Side-chain preferences of a minibinder designed against a chlamydial glutaredoxin

The target is a glutaredoxin from Chlamydiia, a member of a family of small thiol-disulfide exchange proteins. Its modelled binding site is a hydrophobic patch on two strands, bordered by loops and an acidic helix.

Target sequence: MEEEHQSILVLYHKMSCPFCKKVRDYLKEIKKTIPMKDIDKDPKAKEELLHLGGKSQVPCLFIDGAPLYESDDIIEYLKEKKDILP

Starting binder, 94 residues: HNLLRRILRRLRRLRRRLERIPPAQFTDEMFQRFVRILQRIVGGNPELQQMLQEMVQLVAASTITAEIIRRRRLYRSIEIAIIRIIRRVRRRLQ

Folding the sequences together gives this model.
Amino acid sequence: MEEEHQSILVLYHKMSCPFCKKVRDYLKEIKKTIPMKDIDKDPKAKEELLHLGGKSQVPCLFIDGAPLYESDDIIEYLKEKKDILP
Amino acid sequence: HNLLRRILRRLRRLRRRLERIPPAQFTDEMFQRFVRILQRIVGGNPELQQMLQEMVQLVAASTITAEIIRRRRLYRSIEIAIIRIIRRVRRRLQ
């Protein structure tokens, strides 16, 4: 049964990070877009990541405020949830 | 491998139980119950226990004050832990 409530997703990333590119490319592959915050371009995003996630590591996917690190884990989560992504 | 397959089967069943609960209704008491179930499922495996404890520590450090937002975060923290542990078990079974 598909979950009708959509998660609030935000990807924290930077353009120079190959692991971040891996996550962005997967989102393009499945034709989904989500809000993204570039920690190099937005100092508030870097501060948010550190305070909410406990470290400034990217890529980090926040799901309803819960941080998920590691590109491979992020991609696996997105595979599990692709049917309910916006 | 029989132990890991049993762990995987129990994790998948637990995930289905989680999916029946609306995230906005996921209380602290439910969170603690799911943590205890996860602890029993992963048993003495130190790597899986470490993955579970990392999630618990991140939740404990949280200062989110809005109750509905907090409940959704607790739900997603359990969901993430289950998916990550399933992935680790599947890799071990290869």

The starting binder engages mainly through its fourth helix, which covers target Ile63, Ala66, Leu68 and Tyr77 and extends arginines toward the flanking aspartates. Each variant is compared with the template, meaning the best design up to that point. All structures and effects on binding are computational estimates, and confirming them would take experiments.

The first variant, Arg72Met + Ile80Val + Arg90Pro, is far less likely to bind, by the model, and yields no reliable pose. In the template, binder Arg72 pairs with target Asp64, while binder Ile80 rests on the hydrophobic patch. Lost charge, a smaller hydrophobic side chain and a helix-disrupting proline could each contribute.

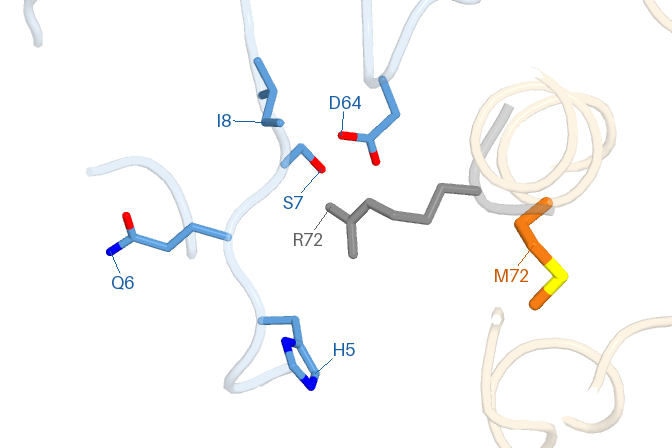
Arg72Met, overlaid on the template's pose near target Gln6 and Asp64, with the old side chain gray, the new one orange and target residues blue. Here and below, any dashes link polar atoms that lie close in one sampled model; some don't hold up in repeat predictions, and the text doesn't count them.

Arg87Tyr + Arg88His is expected to enhance affinity and becomes the template. Binder position 87 gives up salt bridges to target Asp72 and Asp73; the tyrosine lies against target Asp73, Glu76 and Glu80, hydrogen bonding to the last. Binder position 88 makes no steady contact either way. Elsewhere, binder Leu58 reaches target Gly53 and Pro67, and binder Arg91 pairs with target Asp73, so the gain may be distributed, outweighing lost hydrogen bonds to target Ser7 and Tyr77.

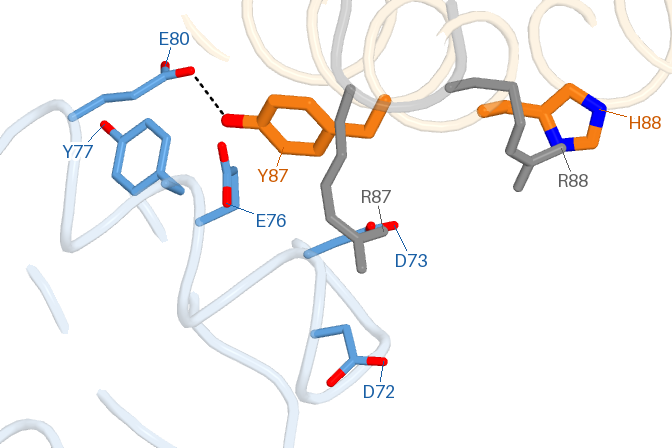
Arg87Tyr + Arg88His, shown with target Asp72, Asp73, Glu76 and Glu80.

With Arg72Gln + Glu79Met, predicted binding is greatly reduced. The template's side chains form salt bridges with target Asp64 and Lys81, respectively, which neutral replacements cannot do. The double loss is a plausible cause, although the variant cannot be placed with confidence.

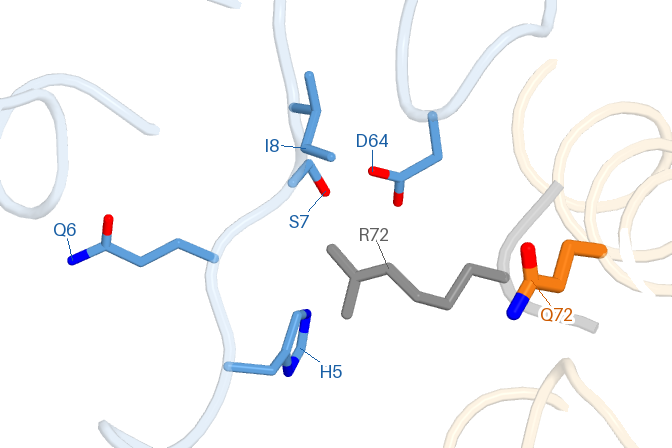
Arg72Gln beside target Gln6, Ser7 and Asp64.

Arg15Lys + Arg76Ser is expected to reduce affinity. Binder Lys15, in the first helix, preserves the salt bridge to target Glu80. Binder Ser76 hydrogen bonds to the backbone of target Ile63 but, being short and neutral, loses the arginine's packing and pairing with target Asp64, which may be the costlier change.

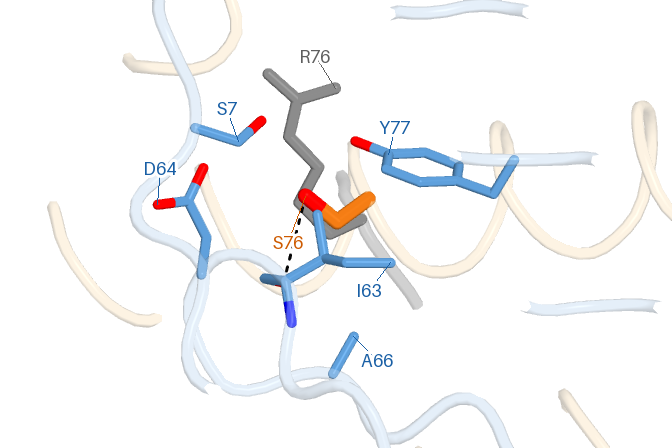
Arg76Ser beside target Ile63 and Asp64.

Predicted binding is improved by Ile83Phe + Tyr87Arg, and both substitutions are carried forward. Where binder Ile83 touched only target Tyr77, phenylalanine also reaches target Leu68, Asp73 and Glu76, suggesting that its broad ring better fills the space between strand and helix. The restored binder Arg87 pairs with target Asp73, and the hydrogen bonds to target Ser7 and Tyr77 return. Neither substitution is tested alone here.

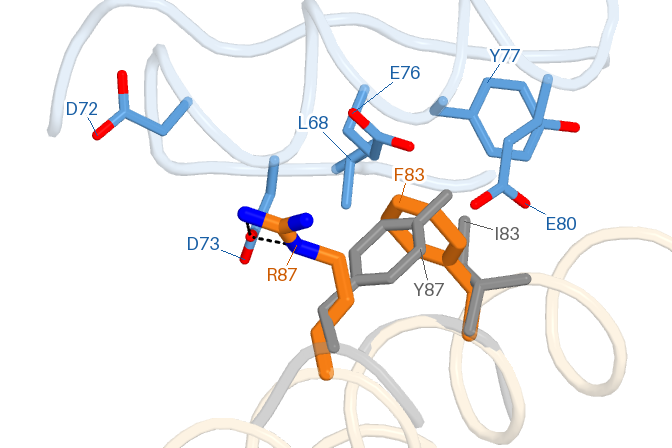
Ile83Phe + Tyr87Arg among target Leu68, Asp73, Glu76 and Tyr77.

By the model, Arg72Gln + Arg84Met is much less likely to bind. Binder Met84 still lies against target Leu68, as the arginine did. Binder Gln72 touches target Asp64 but has lost both the salt bridge and the hydrogen bond to the backbone of target Gln6. Together the substitutions remove two positive charges near an acidic surface, which may explain the decline.

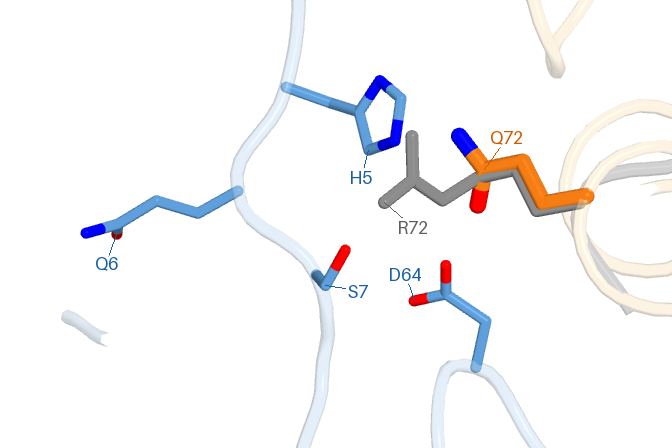
Arg72Gln with target His5, Gln6 and Asp64.

For Ile80Leu + Phe83Tyr + Arg87His, predicted binding is sharply reduced. Binder Leu80 keeps the hydrophobic contacts and adds target Tyr77. Binder Tyr83 hydrogen bonds to the backbone of target Asp73 and Tyr77 but leaves target Glu76, and binder His87 lacks the salt bridge to target Asp73. The added contacts apparently fail to offset the lost charge or altered fit.

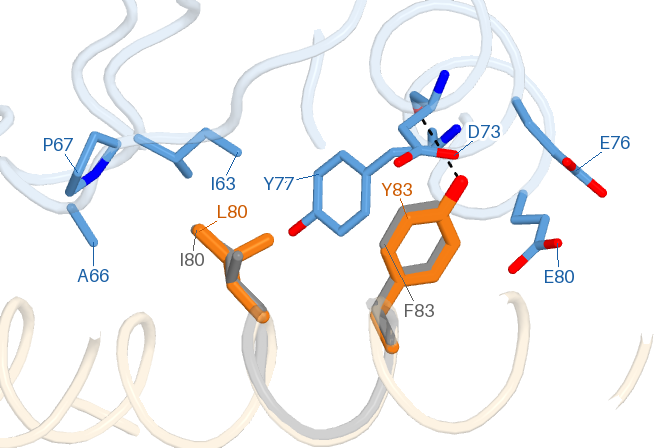
Ile80Leu + Phe83Tyr near target Ile63, Ala66, Asp73 and Tyr77.

Arg73Lys + Ile80Tyr + Arg87Tyr makes binding far less likely in the model, which finds no dependable pose. Tyrosine at binder position 87 was accommodated earlier, so suspicion falls more on the other changes. A tyrosine at binder position 80 may crowd the hydrophobic patch, and lysine may not reproduce the hydrogen bond from binder Arg73 to the backbone of target Gly65.

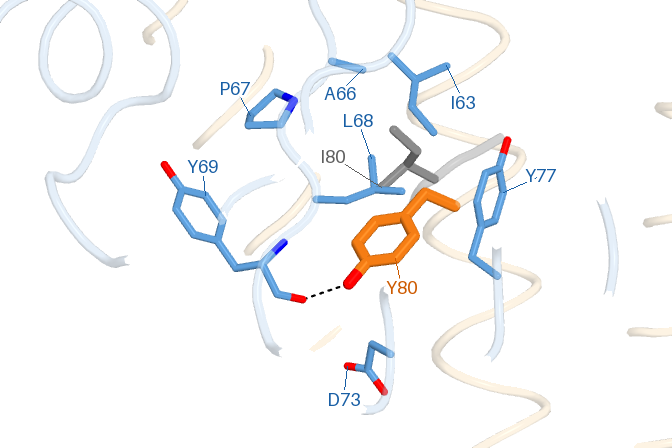
Ile80Tyr with target Ile63, Ala66 and Leu68.

The combination Arg72Trp + Arg76Gln + Glu79Lys is expected to reduce affinity severely. Both salt bridges to target Asp64 disappear, although binder Trp72 still touches that residue and binder Gln76 hydrogen bonds to it. Binder Lys79 puts a positive charge beside target Lys81, probably turning attraction into repulsion. The binder also shifts on the target.

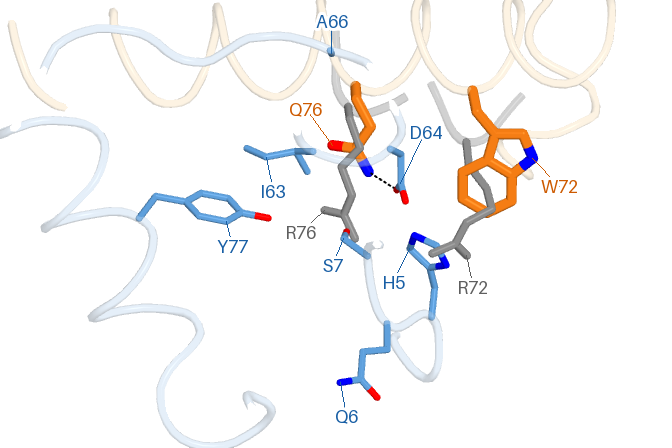
Arg72Trp + Arg76Gln near target His5, Ser7, Ile63 and Asp64.

Predicted binding falls steeply with Arg76Ala + Arg87Glu. Binder Ala76 retains contact with target Ile63 but has no polar group to offer target Ser7 or Asp64. Binder Glu87 replaces the salt bridge to target Asp73 with a negative charge near target Glu76 and Glu80, a likely mismatch with the acidic helix.

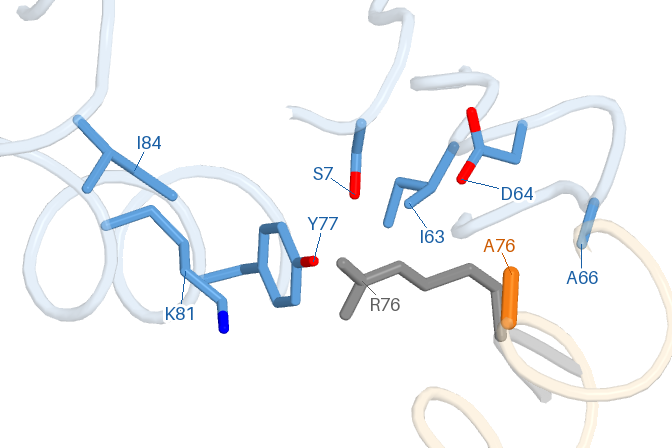
Arg76Ala beside target Ser7, Ile63 and Asp64.

Leu58Gly + Arg72Lys is much less likely to bind, according to the model. Glycine removes the third helix's packing against target Leu52, Gly53 and Pro67, and may also loosen that helix. Binder Lys72 hydrogen bonds to the backbone of target Glu4 and, despite its charge, forms no salt bridge with target Asp64. Conserving charge thus need not conserve an interaction.

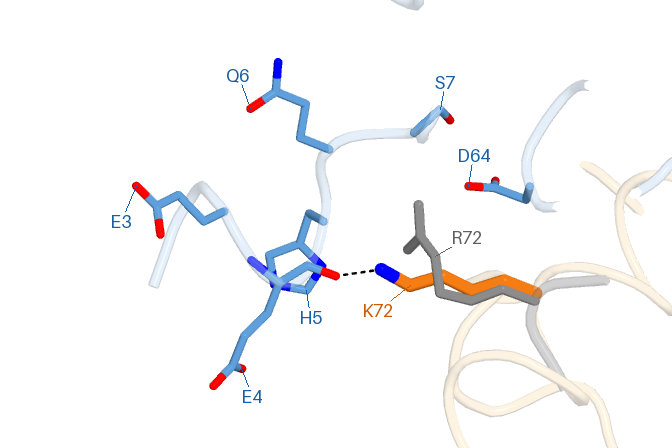
Arg72Lys near target Glu4, Gln6 and Asp64.

Phe26Met + Arg76Tyr leaves predicted binding essentially unchanged, and the template is retained. Binder position 26, in a loop, has no steady contact before or after. Binder Tyr76 loses the salt bridge but keeps the hydrogen bond to target Ser7 and the packing against target Ile63 and Asp64. It also reaches target Ile84, which may compensate.

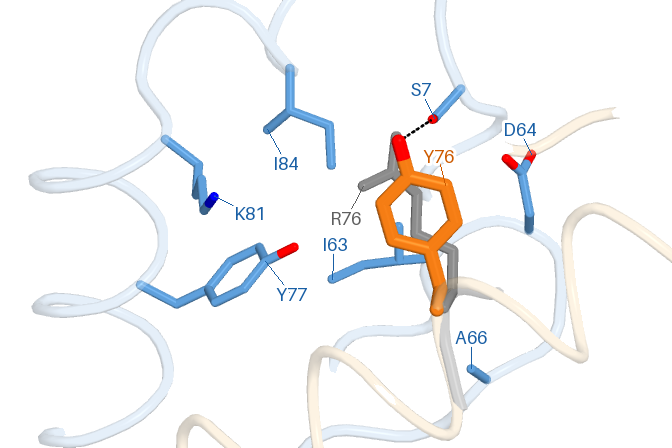
Arg76Tyr among target Ser7, Ile63, Asp64 and Ile84.

With Gln25Val + Arg73Gly + Ile80Val, predicted binding is greatly reduced. Binder position 25, in a loop, loses its hydrogen bond to target Glu2, and binder Gly73 gives up the arginine's hold on target Gly65 and Ala66. Binder Val80, one carbon smaller than isoleucine, still meets target Leu68 but no longer Ile63 or Ala66. The smaller side chains probably leave the hydrophobic patch and its adjoining loop poorly covered.

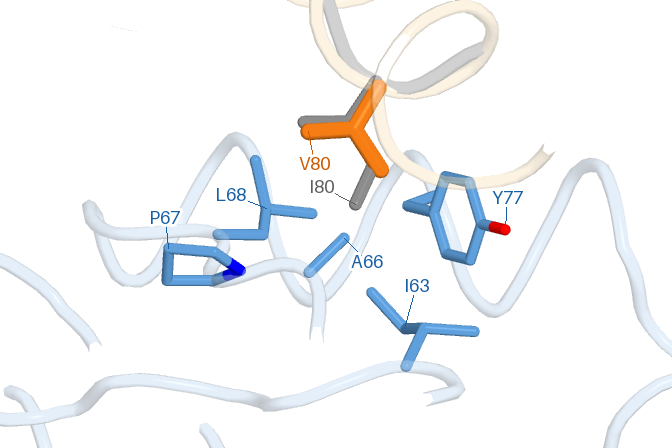
Ile80Val near target Ile63, Ala66 and Leu68.

Arg76His + Phe83Arg is expected to weaken affinity greatly. Binder His76 hydrogen bonds to target Ser7 and Asp64 without a salt bridge. Binder Arg83 pairs with target Glu80, but sits near the like-charged target Lys81 and abandons target Leu68, Asp73 and Glu76. The new ion pair seems a poor exchange for aromatic packing, though both substitutions may matter.

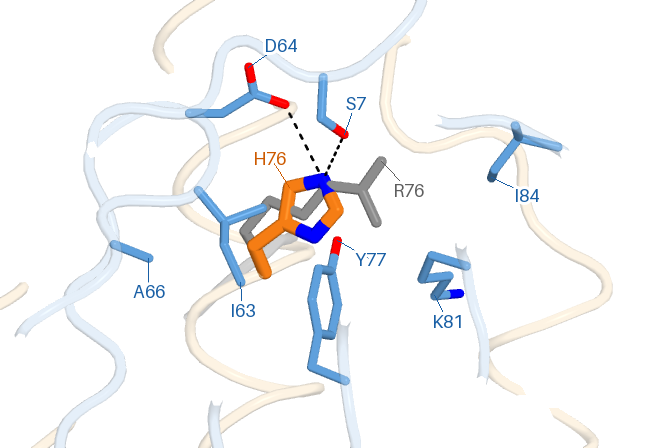
Arg76His beside target Ser7, Ile63 and Asp64.

Val56Leu + Arg76Tyr is less likely to bind, by the model. Binder position 56, in the third helix, has no persistent contact with the target in either form. Binder Tyr76 again hydrogen bonds to target Ser7, but this time does not reach target Ile84, and binder Leu58 parts from target Leu52. The lost salt bridge may therefore go uncompensated, or the larger residue at position 56 may disturb the binder's own packing.

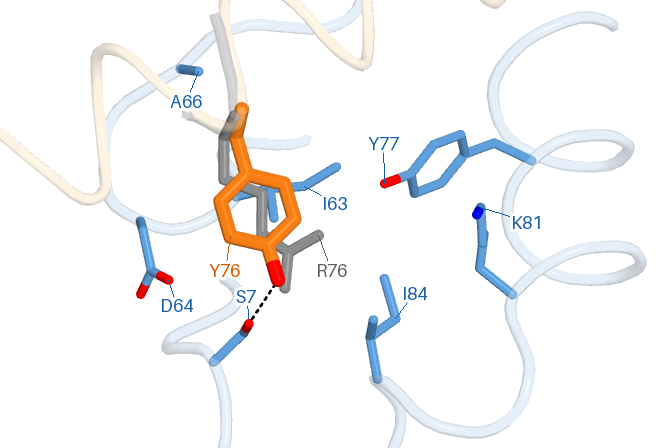
Arg76Tyr with target Ser7, Ile63, Asp64 and Ile84.

For Arg15Asn + Arg72Met + Arg87Met, predicted binding is reduced. Binder position 15 only grazes the target before and after. Binder Met72 lies against target His5 and Asp64, and binder Met87 against target Glu76, but their salt bridges to target Asp64 and Asp73 are gone. Methionine seems to supply some of arginine's long-chain packing without its attraction to the acidic surface.

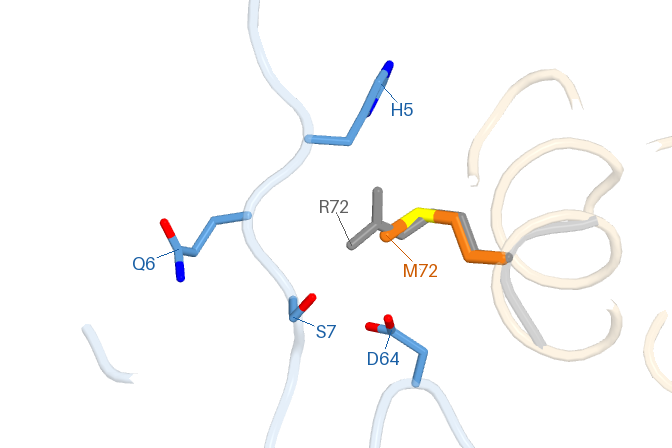
Arg72Met near target His5, Gln6 and Asp64.

Arg73His + Ala81Val + His88Arg is expected to enhance affinity, and all three substitutions enter the template. Binder His73 stays against target Gly65 and Ala66, while its hydrogen bond goes to the backbone of target Asp64 instead of Gly65. Binder positions 81 and 88 make no lasting contact with the target. The compact ring may suit this loop, or the other changes may act through the binder's structure and overall charge; the contacts do not settle which.

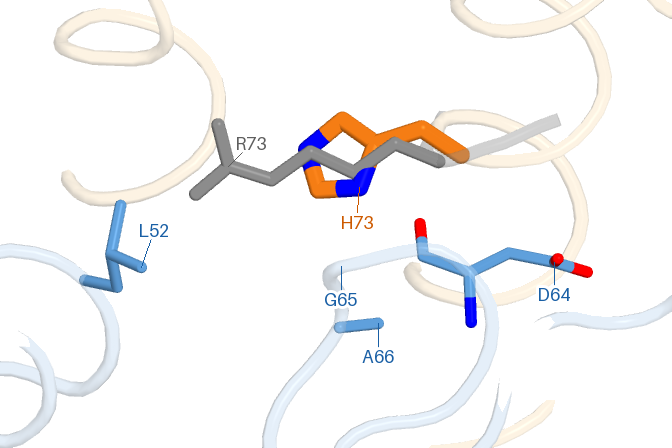
Arg73His beside target Asp64, Gly65 and Ala66.

Arg72Asn + His73Tyr leaves predicted binding about level, so the template stands. Binder Asn72 still touches target Asp64 but loses the salt bridge, along with hydrogen bonds to target His5 and Ser7. Binder Tyr73 covers target Gly65 and Ala66 without the histidine's hydrogen bond. The contacts do not explain why these losses are tolerated, and the result suggests that charge at binder position 72 is not always required.

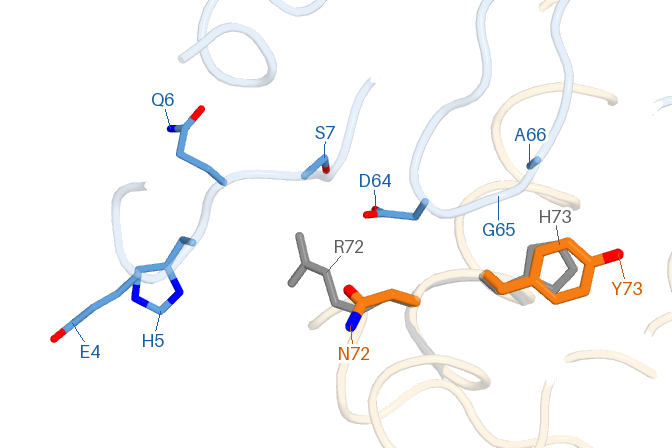
Arg72Asn + His73Tyr with target His5, Ser7, Asp64, Gly65 and Ala66.

With Asn2Arg + Ser77Thr, predicted binding is practically unchanged, and neither substitution is kept. Binder position 2, in the first helix, has no regular contact with the target. Serine and threonine at binder position 77 both merely brush target Ala66, consistent with a peripheral role.

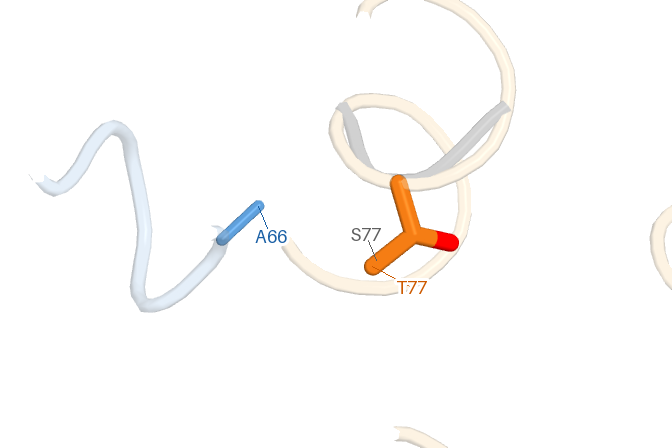
Ser77Thr beside target Ala66.

The best design overall is the template that results from Arg73His + Ala81Val + His88Arg. Because binder positions 87 and 88 have returned to arginine, it differs from the start only by Arg73His + Ala81Val + Ile83Phe. By the model it is far more likely to bind than the starting design, and its interface is predicted with confidence.

Final binder: HNLLRRILRRLRRLRRRLERIPPAQFTDEMFQRFVRILQRIVGGNPELQQMLQEMVQLVAASTITAEIIRRRHLYRSIEIVIFRIIRRVRRRLQ

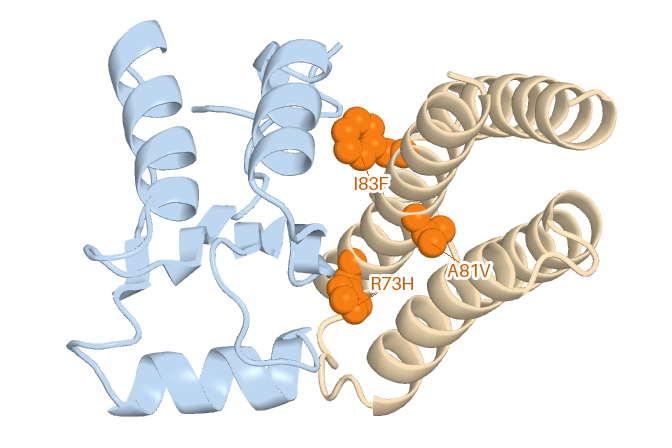
The whole final complex, with the target pale blue, the binder pale orange and the side chains that differ from the start as orange spheres.

For this target, the predictions favor a helix with a hydrophobic center and charged flanks. At the center, binder Ile80 covers target Ile63, Ala66 and Leu68, and binder Phe83 spans the space from target Leu68 to Tyr77. Binder Arg84 adds packing against target Leu68, and binder Leu58 extends the interface to target Gly53 and Pro67.

On one flank, the predictions favor arginines at binder positions 72 and 76, facing target Asp64 and Ser7, with histidine at 73 against the adjoining loop. Asparagine at 72 and tyrosine at 76 are each tolerated in one combination, without a predicted gain. Along the target helix, binder Glu79 complements target Tyr77 and the nearby Lys81, while binder position 87 suits an arginine that pairs with target Asp73 or, in one setting, a hydrogen-bonding tyrosine.

The predictions disfavor short side chains at binder position 76, charge reversal at 79 or 87, the tested replacements of Ile80 and Phe83, and glycine or proline in the contacting helices. Since every variant combines substitutions, these preferences are inferences from the series as a whole.